Designing a minibinder against a CheW-like protein

The target is a CheW-like domain-containing protein from Sporomusa, or possibly one domain of it. Its binding site spans helices, strands and loops, forming a hydrophobic patch with charged and polar residues around the rim.

Target sequence: MYQNELQLLIISLGDRRYGIDIDQIAYLTNFDPTESAVGFDQLLTATSFANCHYSKMLLIKQKLQTPILINEPDEVATCKVSDIRKLPDILTVAAGNKGVWGLLPQENNLIILIDFYKNHLFIQLTRHIDKQIYSAVTRSEYK

Starting 63-residue minibinder: DDFFLFLSREEKRELFRRAHDAFLEENGDYLRSSSSNKREKIYRVIKIIFRLAFGDDDDDIFR

A model of the two together, with the target as the first chain:
């Protein structure tokens, strides 16, 4: 059956609101400061961090990954796919490299839609983990 | 290549204005409901996306 709706996890970062397709999420668990992770704000901005109060760790449907630290989610919202607006053409490639794939209008704001599979920093962090595992296995074989 | 680093401040300002104008043109149906706050909120969101796409920059290019 074709589905015309999405369910979005809504996260605020400062005065900005972001939506993540629930179907991409594997687990949402409490923040563990002893675990290596990357901030959601760090995935989006290279130079500055909004006021972040990490409370949750988000894992997407992917085997190897760095967990993503997020603020307490605002809500889960349902939206019609037809309500999603495309990015302006001149922003599509560069914003797409951050995982931005659309905008969802609401009464008083626009929600920025994020796809973590397309976020370049997140992809690079996964490659780094894979390299570290390979190096550790190689060193233990030669002891 | 990151061509944005080679743009002048004026060229960056023009690129932002074109992005904002393109979004408003494509979404006229959303804007016809005439809440004055919608245009300002769209401006803010496009500014955020521009910064995500091209990195943080001088606030002057958004004025």
């Amino acid at each position: 059956m074709y589905q015309n709706e999405l369910q979005l996890l809504i996260i605020s970062l400062g005065d900005r609101r972001y939506g993540i397709d629930i179907d991409q999420i594997a687990y949402l668990t409490n923040f563990d400061p002893t675990e290596s992770a990357v901030g959601f704000d760090q995935l989006l901005t290279a130079t500055s961090f909004a006021n972040c109060h990490y409370s949750k760790m988000l894992l997407i449907k992917q085997k190897l990954q760095t967990p993503i630290l997020i603020n307490e989610p605002d809500e889960v919202a349902t939206c019609k796919v037809s309500d999603i607006r495309k990015l302006p053409d001149i922003l599509t490639v560069a914003a797409g490299n951050k995982g931005v794939w659309g905008l969802l209008p609401q009464e008083n704001n626009l929600i920025i839609l994020i796809d973590f599979y397309k976020n370049h920093l997140f992809i690079q962090l996964t490659r780094h983990i894979d390299k570290q595992i390979y190096s550790a296995v190689t060193r233990s074989e030669y002891k | 290549d990151d061509f944005f680093l080679f743009l002048s401040r004026e060229e960056k300002r023009e690129l932002f204005r074109r992005a904002h104008d393109a979004f408003l043109e494509e979404n006229g149906d959303y804007l016809r409901s005439s809440s004055s706050n919608k245009r300002e909120k769209i401006y803010r969101v496009i500014k955020i996306i521009f910064r995500l796409a091209f990195g943080d920059d001088d606030d002057d290019i958004f004025r």

All structures and outcomes here are computed predictions about the interface, and none is a measurement.

The binder presents two helices. On the first, Leu15 and Ala19 meet target Ile90, Phe23 lies against target Pro88 and Leu103, Asn27 and Asp29 engage target Arg85, and Tyr30 rests on target Pro105. On the second, Val45, Ile49, Ala53 and Phe54 cover a nonpolar stretch that includes target Leu87, Leu91, Ala94 and Leu110. Each design modifies the running best, initially this starting sequence.

With Ala19→Ile and Ile46→Thr, the first design ranks lower. Ala19 originally sits against target Ile90 and Leu91, and Ile46 against target Pro88. The variant cannot be placed reliably, so its contacts are unknown. Crowding at position 19 and lost nonpolar surface at 46 are both possible.

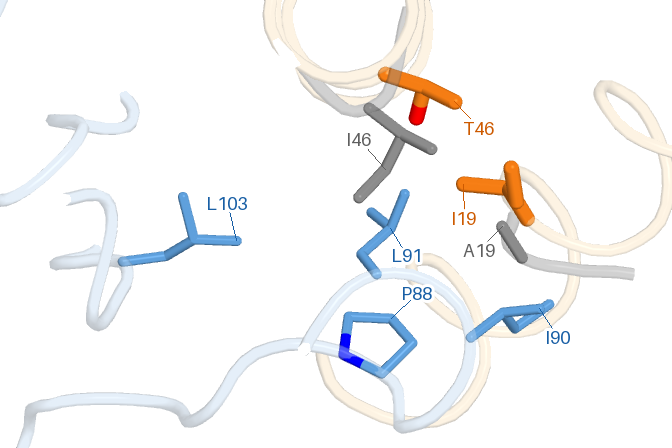
Ala19→Ile and Ile46→Thr, with old side chains gray and new ones orange, beside target Pro88, Ile90 and Leu91 in blue. These views use one predicted model apiece and draw its polar contacts as dashes; the text follows the consensus of the predictions, so the two can differ.

Combining Ala19→Met, Val45→Ala and Ile48→Lys gives a predicted loss. The substitutions enlarge the residue facing target Ile90, shrink the one covering target Leu103, Leu110 and Ile112, and put a positive charge where isoleucine meets target Arg16. Any could hurt, and no dependable binding geometry emerges to distinguish them.

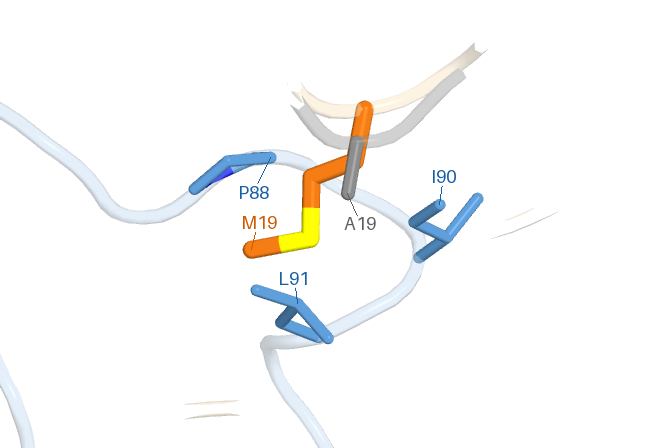
Ala19→Met, overlaid on the earlier design's pose, near target Pro88, Ile90 and Leu91.

Arg18→Lys leaves the ranking about level. Both side chains are positive and only graze target Ile90 from the first helix, so the interface probably notices little. The starting sequence remains the running best.

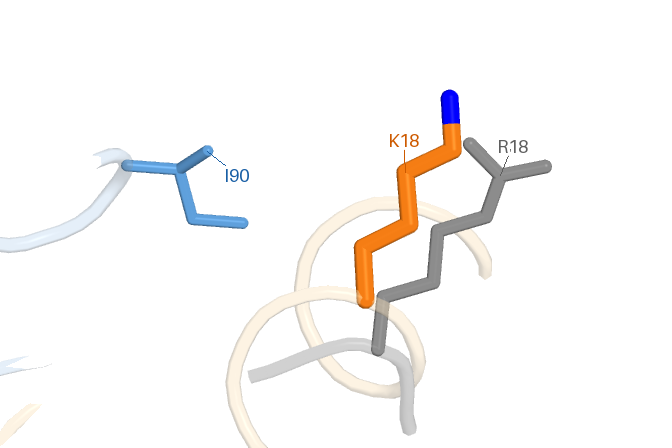
Arg18→Lys beside target Ile90.

The design pairing Lys41→Gln with Ala53→Trp ranks lower. Beforehand, Lys41 touches target Asn108, and Ala53 fits against target Ala94 and Ala95. The new arrangement is uncertain, but an indole ring may be too much for a space that suits a methyl group.

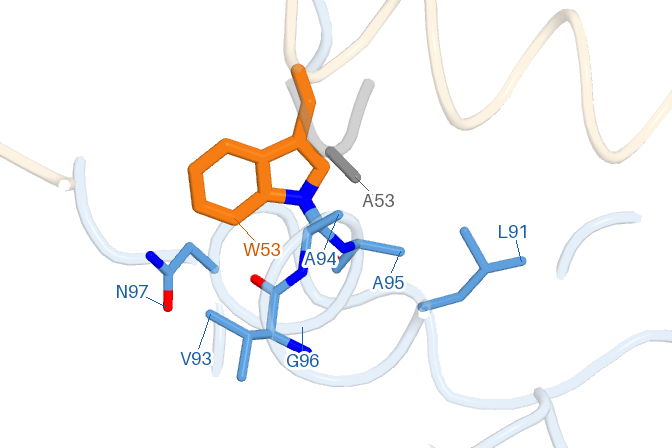
Ala53→Trp with target Leu91, Ala94 and Ala95.

Tyr30→Asp, Lys41→Arg and Ile46→Phe together bring a predicted loss. The original residues contact target Pro105, Asn108 and Pro88, respectively. Removing a ring beside one proline and adding one beside the other could upset the fit, though the modelled complex is too uncertain to tell.

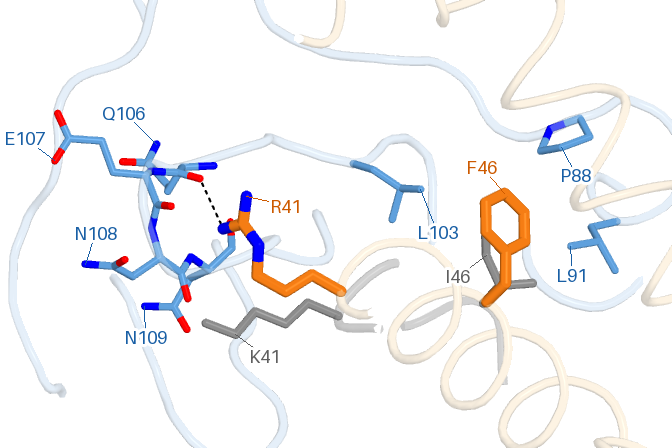
Lys41→Arg and Ile46→Phe near target Pro88, Leu103 and Asn108.

With Leu52→Ile alone, the design ranks far higher and becomes the running best. Leucine at this second-helix position touches target Leu44. Isoleucine keeps that contact, adds target Lys98 and Val100, and makes a backbone hydrogen bond to that lysine. Binder Ile49 also reaches target Ile112. Leucine and isoleucine are isomers, so the benefit probably comes from shape: branching nearer the backbone may seat the helix better.

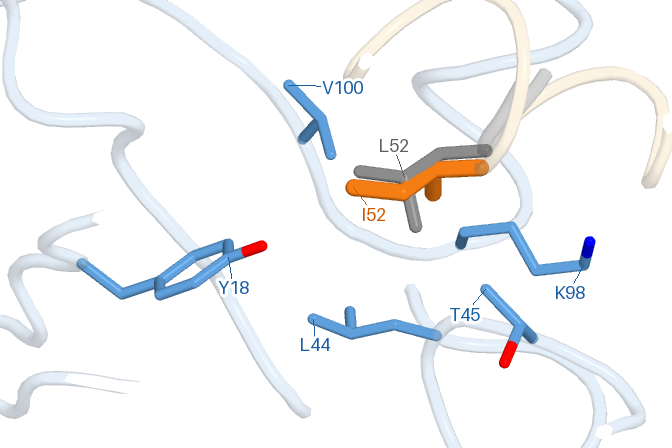
Leu52→Ile among target Leu44, Lys98 and Val100.

On that background, Tyr30→Lys, Ile46→Leu and Phe54→Met produce a large predicted loss. Lys30 replaces a ring lying on target Pro105 with a positive charge near target Arg85. Met54 gives up phenylalanine's contacts with target Leu91 and Ala94, while Leu46 still meets target Pro88. Repulsion and lost packing may both contribute.

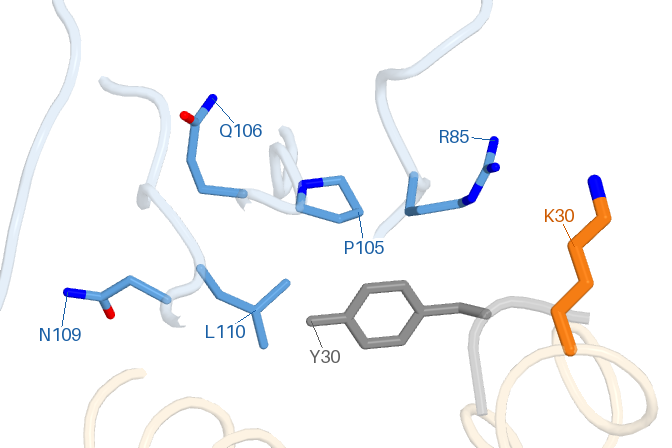
Tyr30→Lys near target Arg85 and Pro105.

Arg44→Glu with Ile48→Thr yields a predicted gain, and both are carried forward. Arg44 has no stable partner, whereas Glu44 forms a salt bridge with target Arg16. One helical turn away, Thr48 preserves isoleucine's contact with that arginine, adds a hydrogen bond to it and touches target Ile112. Both appear to suit the positive rim, although their shares cannot be separated. The gain comes despite binder Lys41 now lying near the same arginine.

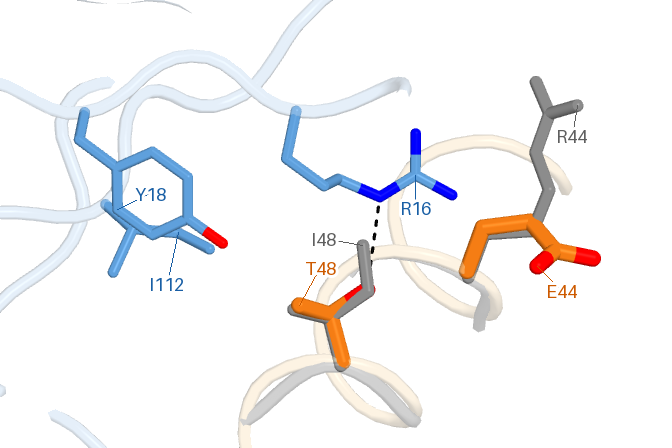
Arg44→Glu and Ile48→Thr with target Arg16, Tyr18 and Ile112.

A design carrying Arg18→Lys, Phe23→Leu and Asn27→His ranks lower. Leu23 retains target Pro88 and Leu103 but loses target Arg85. His27 touches that arginine and target Pro105 without asparagine's hydrogen bond. Since Lys18 made little difference earlier and still only brushes target Ile90, the other two substitutions are the likelier causes.

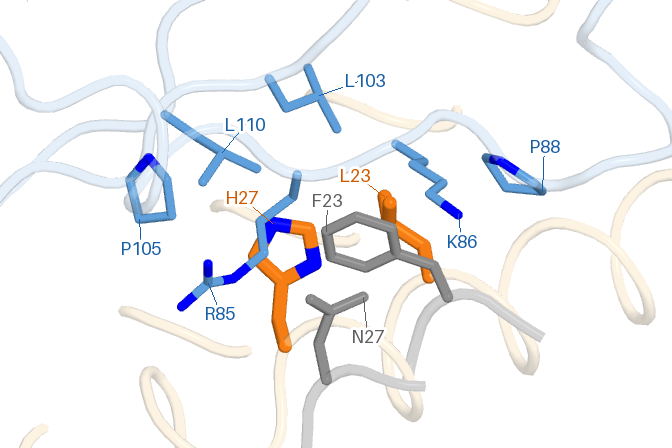
Phe23→Leu and Asn27→His near target Arg85, Pro88, Leu103 and Pro105.

Leu15→Phe, Ala19→Arg and Phe54→Trp send the ranking far lower. Phe15 keeps the contact with target Ile90, and Trp54 those with target Leu91 and Ala94. Position 19 shifts from target Leu91 to Pro88 and Ile90, while binder Ile46 leaves that proline. A long, charged residue on a nonpolar patch is a plausible culprit, but all three add bulk.

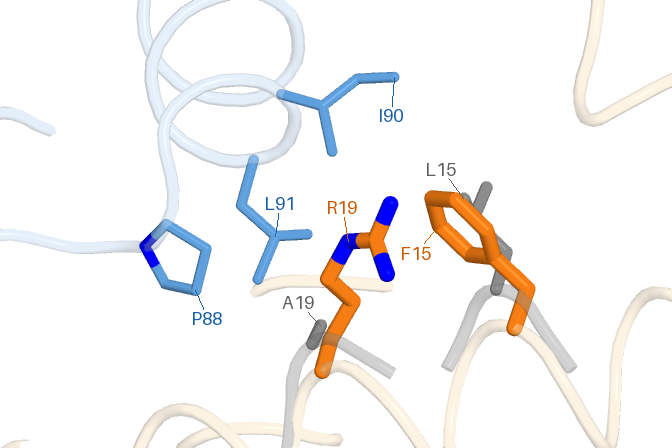
Ala19→Arg and Leu15→Phe beside target Pro88, Ile90 and Leu91.

After Arg51→Met, the ranking is essentially unchanged, and the substitution is not kept. Neither side chain makes a lasting target contact from this second-helix position, which probably explains why removing the charge matters so little.

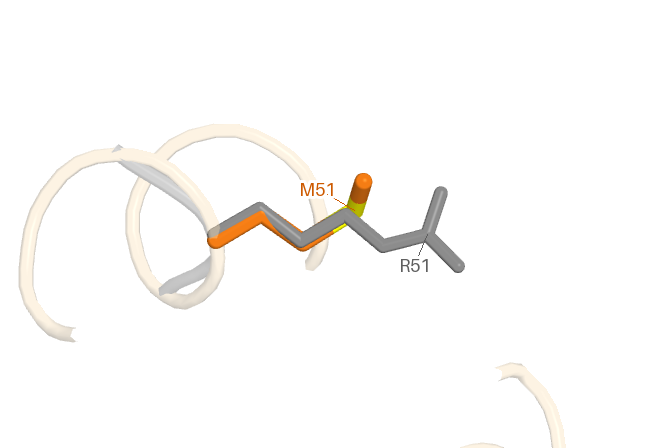
Arg51→Met, with no target residue close enough to draw.

Ala19→Leu, Ala22→Ser and Tyr30→His, all on the first helix, give a large predicted loss. Leu19 keeps target Leu91 and adds Pro88, while Ser22 loses alanine's faint touch on that proline. His30 lacks tyrosine's contacts with target Pro105 and Leu110, and the salt bridge from binder Asp29 to target Arg85 disappears. This end of the helix seems to loosen.

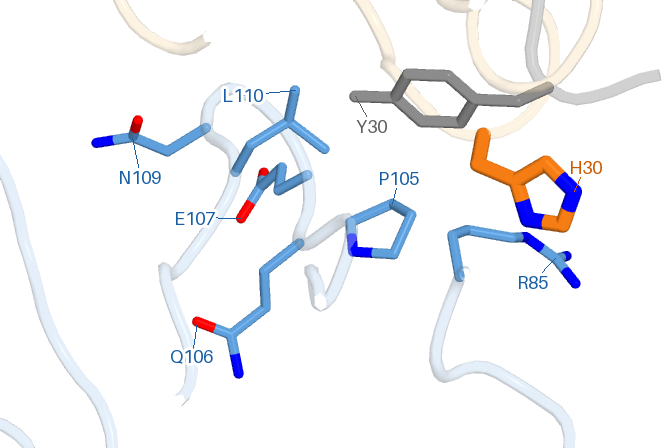
Tyr30→His near target Arg85, Pro105 and Leu110.

With Phe23→Ile, Val45→Ala and Ile49→Arg, the design ranks far lower. In the running best, Ile49 is surrounded by target Leu87, Leu91, Val100, Leu103 and Ile112, with binder Phe23 and Val45 covering adjoining surface. No trustworthy placement is found for the variant. Burying a charge while trimming its neighbours would be expected to disrupt this core.

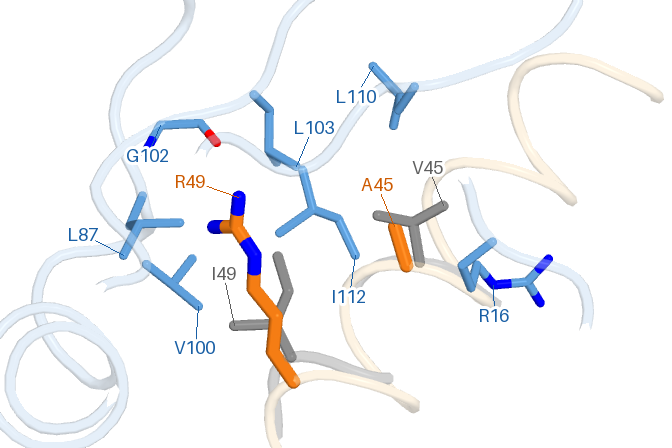
Ile49→Arg and Val45→Ala, overlaid on the earlier design's pose, among target Leu87, Val100, Leu103 and Ile112.

Phe23→Ile, Tyr30→Asn and Phe50→Trp result in a large predicted loss. Ile23 no longer reaches target Arg85, and Asn30 only skims target Pro105, where tyrosine packed. Binder Asn27 and Asp29 also lose their hydrogen bond and salt bridge to the arginine. Trp50 preserves the contact with target Leu91, so the contacts point toward the first helix as the problem.

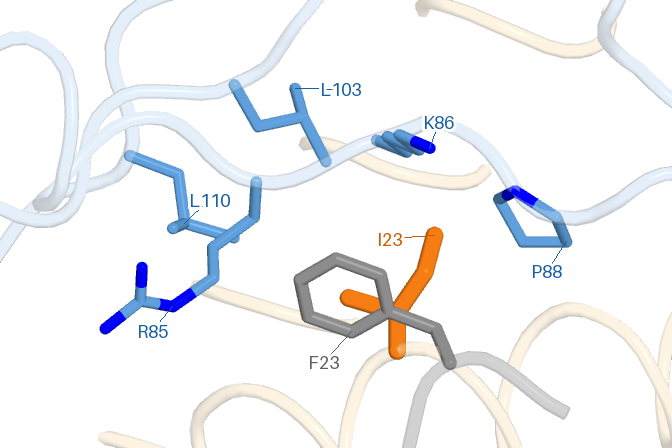
Phe23→Ile with target Arg85, Pro88 and Leu103.

Phe23→Arg together with Ile52→Phe ranks far lower. The first puts a positive charge where a ring meets target Arg85, Pro88 and Leu103. The second enlarges the residue fitted against target Leu44, Lys98 and Val100. Repulsion and crowding are reasonable guesses, but the new contacts cannot be assigned with confidence.

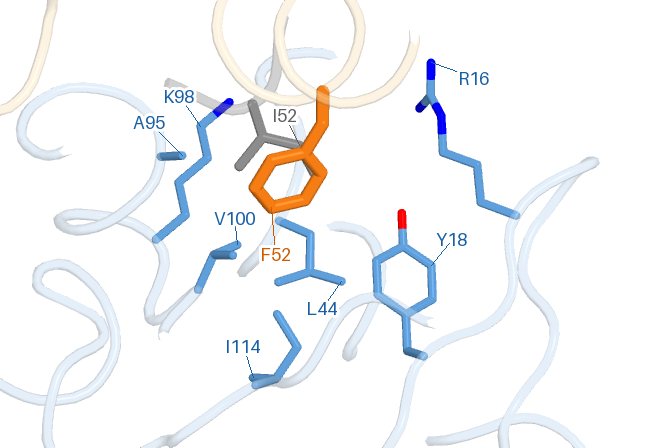
Ile52→Phe among target Leu44, Lys98 and Val100.

Tyr30→Trp, Asn37→Arg and Ile42→Ala bring a predicted gain, and all three enter the running best. Trp30 retains tyrosine's contacts with target Pro105 and Leu110, adds target Asn108, and hydrogen-bonds to the backbone of target Glu107. Position 37 hardly touches target Asn108 before or after, and Ala42 largely withdraws from target Leu110. Binder Phe23 now meets that leucine, leaving target Arg85 and Pro88. The indole's broad face and NH donor may explain the gain, perhaps with alanine making room, but no design isolates them.

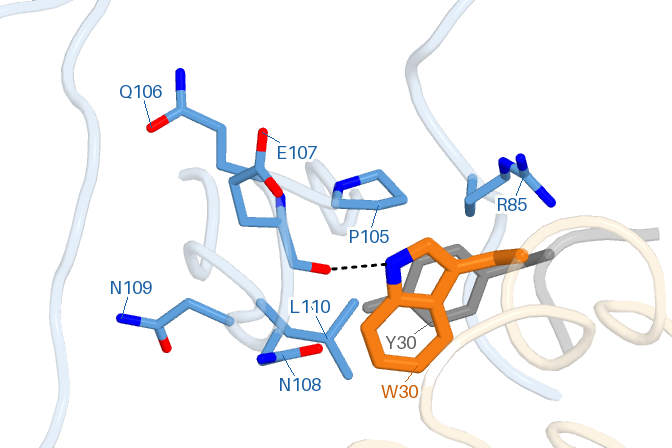
Tyr30→Trp beside target Pro105, Glu107, Asn108 and Leu110.

Val45→Thr ranks about the same and is not adopted. Threonine has nearly valine's shape, keeps its contacts with target Leu110 and Ile112, and adds a hydrogen bond to target Arg16. That bond may merely repay the cost of taking a hydroxyl out of water.

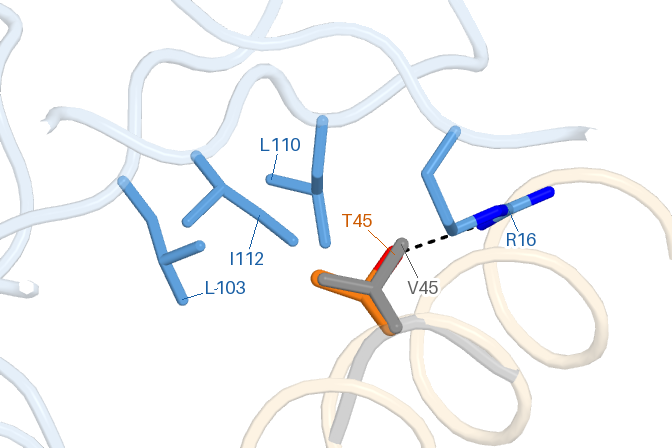
Val45→Thr with target Arg16, Leu110 and Ile112.

Asp2→Glu plus Arg51→Met makes no appreciable difference, so the running best stands. Position 2 lies in a loop and position 51 on the second helix, and neither engages the target consistently with either side chain.

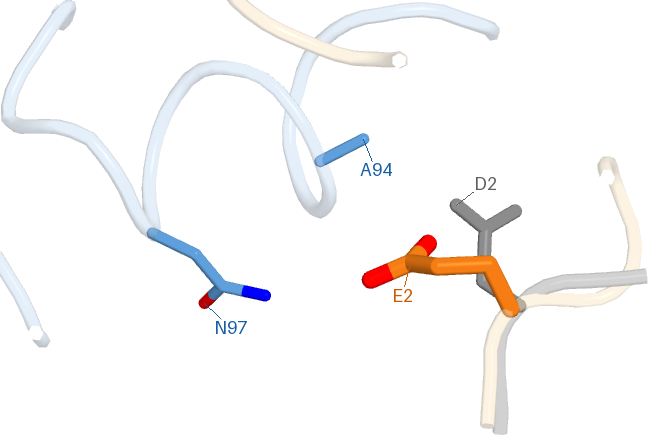
Asp2→Glu with target Ala94 and Asn97.

Phe23→Ala on its own causes a large predicted loss. The ring's contacts with target Leu103 and Leu110 give way to a methyl group against target Pro88. Binder Asn27 loses its hydrogen bond to target Arg85, and binder Ile46 leaves the proline. This suggests that phenylalanine both fills space and positions its neighbours.

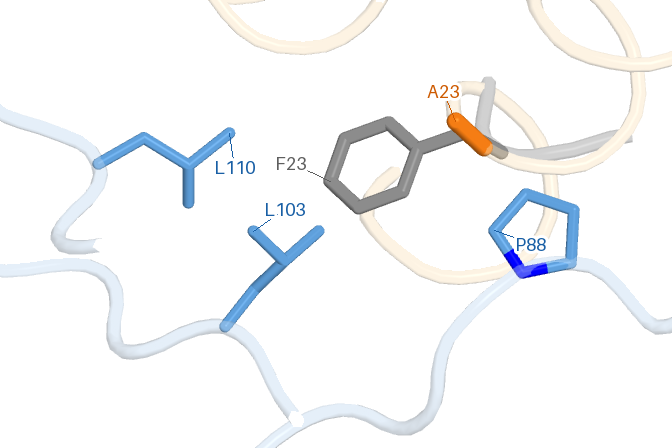
Phe23→Ala near target Pro88, Leu103 and Leu110.

The best design overall ranks far higher than the start and has a confidently predicted interface. It carries Tyr30→Trp, Asn37→Arg, Ile42→Ala, Arg44→Glu, Ile48→Thr and Leu52→Ile.

Final sequence: DDFFLFLSREEKRELFRRAHDAFLEENGDWLRSSSSRKREKAYEVIKTIFRIAFGDDDDDIFR

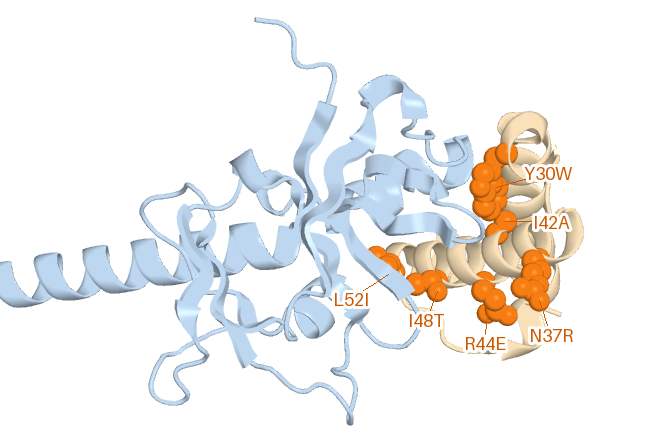
The final complex, with the target pale blue, the binder pale orange and side chains that differ from the start as orange spheres.

Against this target, the predictions favor a closely fitted hydrophobic core. Single substitutions give the clearest evidence, supporting the aromatic Phe23 and the beta-branched Ile52 on the binder. Contacts and combined substitutions also support a nonpolar Ile49, a valine-sized residue at 45, Ile46 and Phe54, and small alanines at 19 and 53.

At the rim, they favor a large aromatic at binder position 30, with tryptophan reaching the target's Glu107 and Asn108 loop in the company of binder Arg37 and Ala42. They also favor polar or acidic partners for the target's arginines: binder Asn27 and Asp29 for Arg85, and binder Thr48 with Glu44 for Arg16, although the glutamate's salt bridge is not among the final design's contacts. The changes to avoid, judging mostly from combinations, are shrinking the rings at 23 and 30, adding bulk at 19 or 53, burying charge in the core, and placing positive side chains beside target Arg85.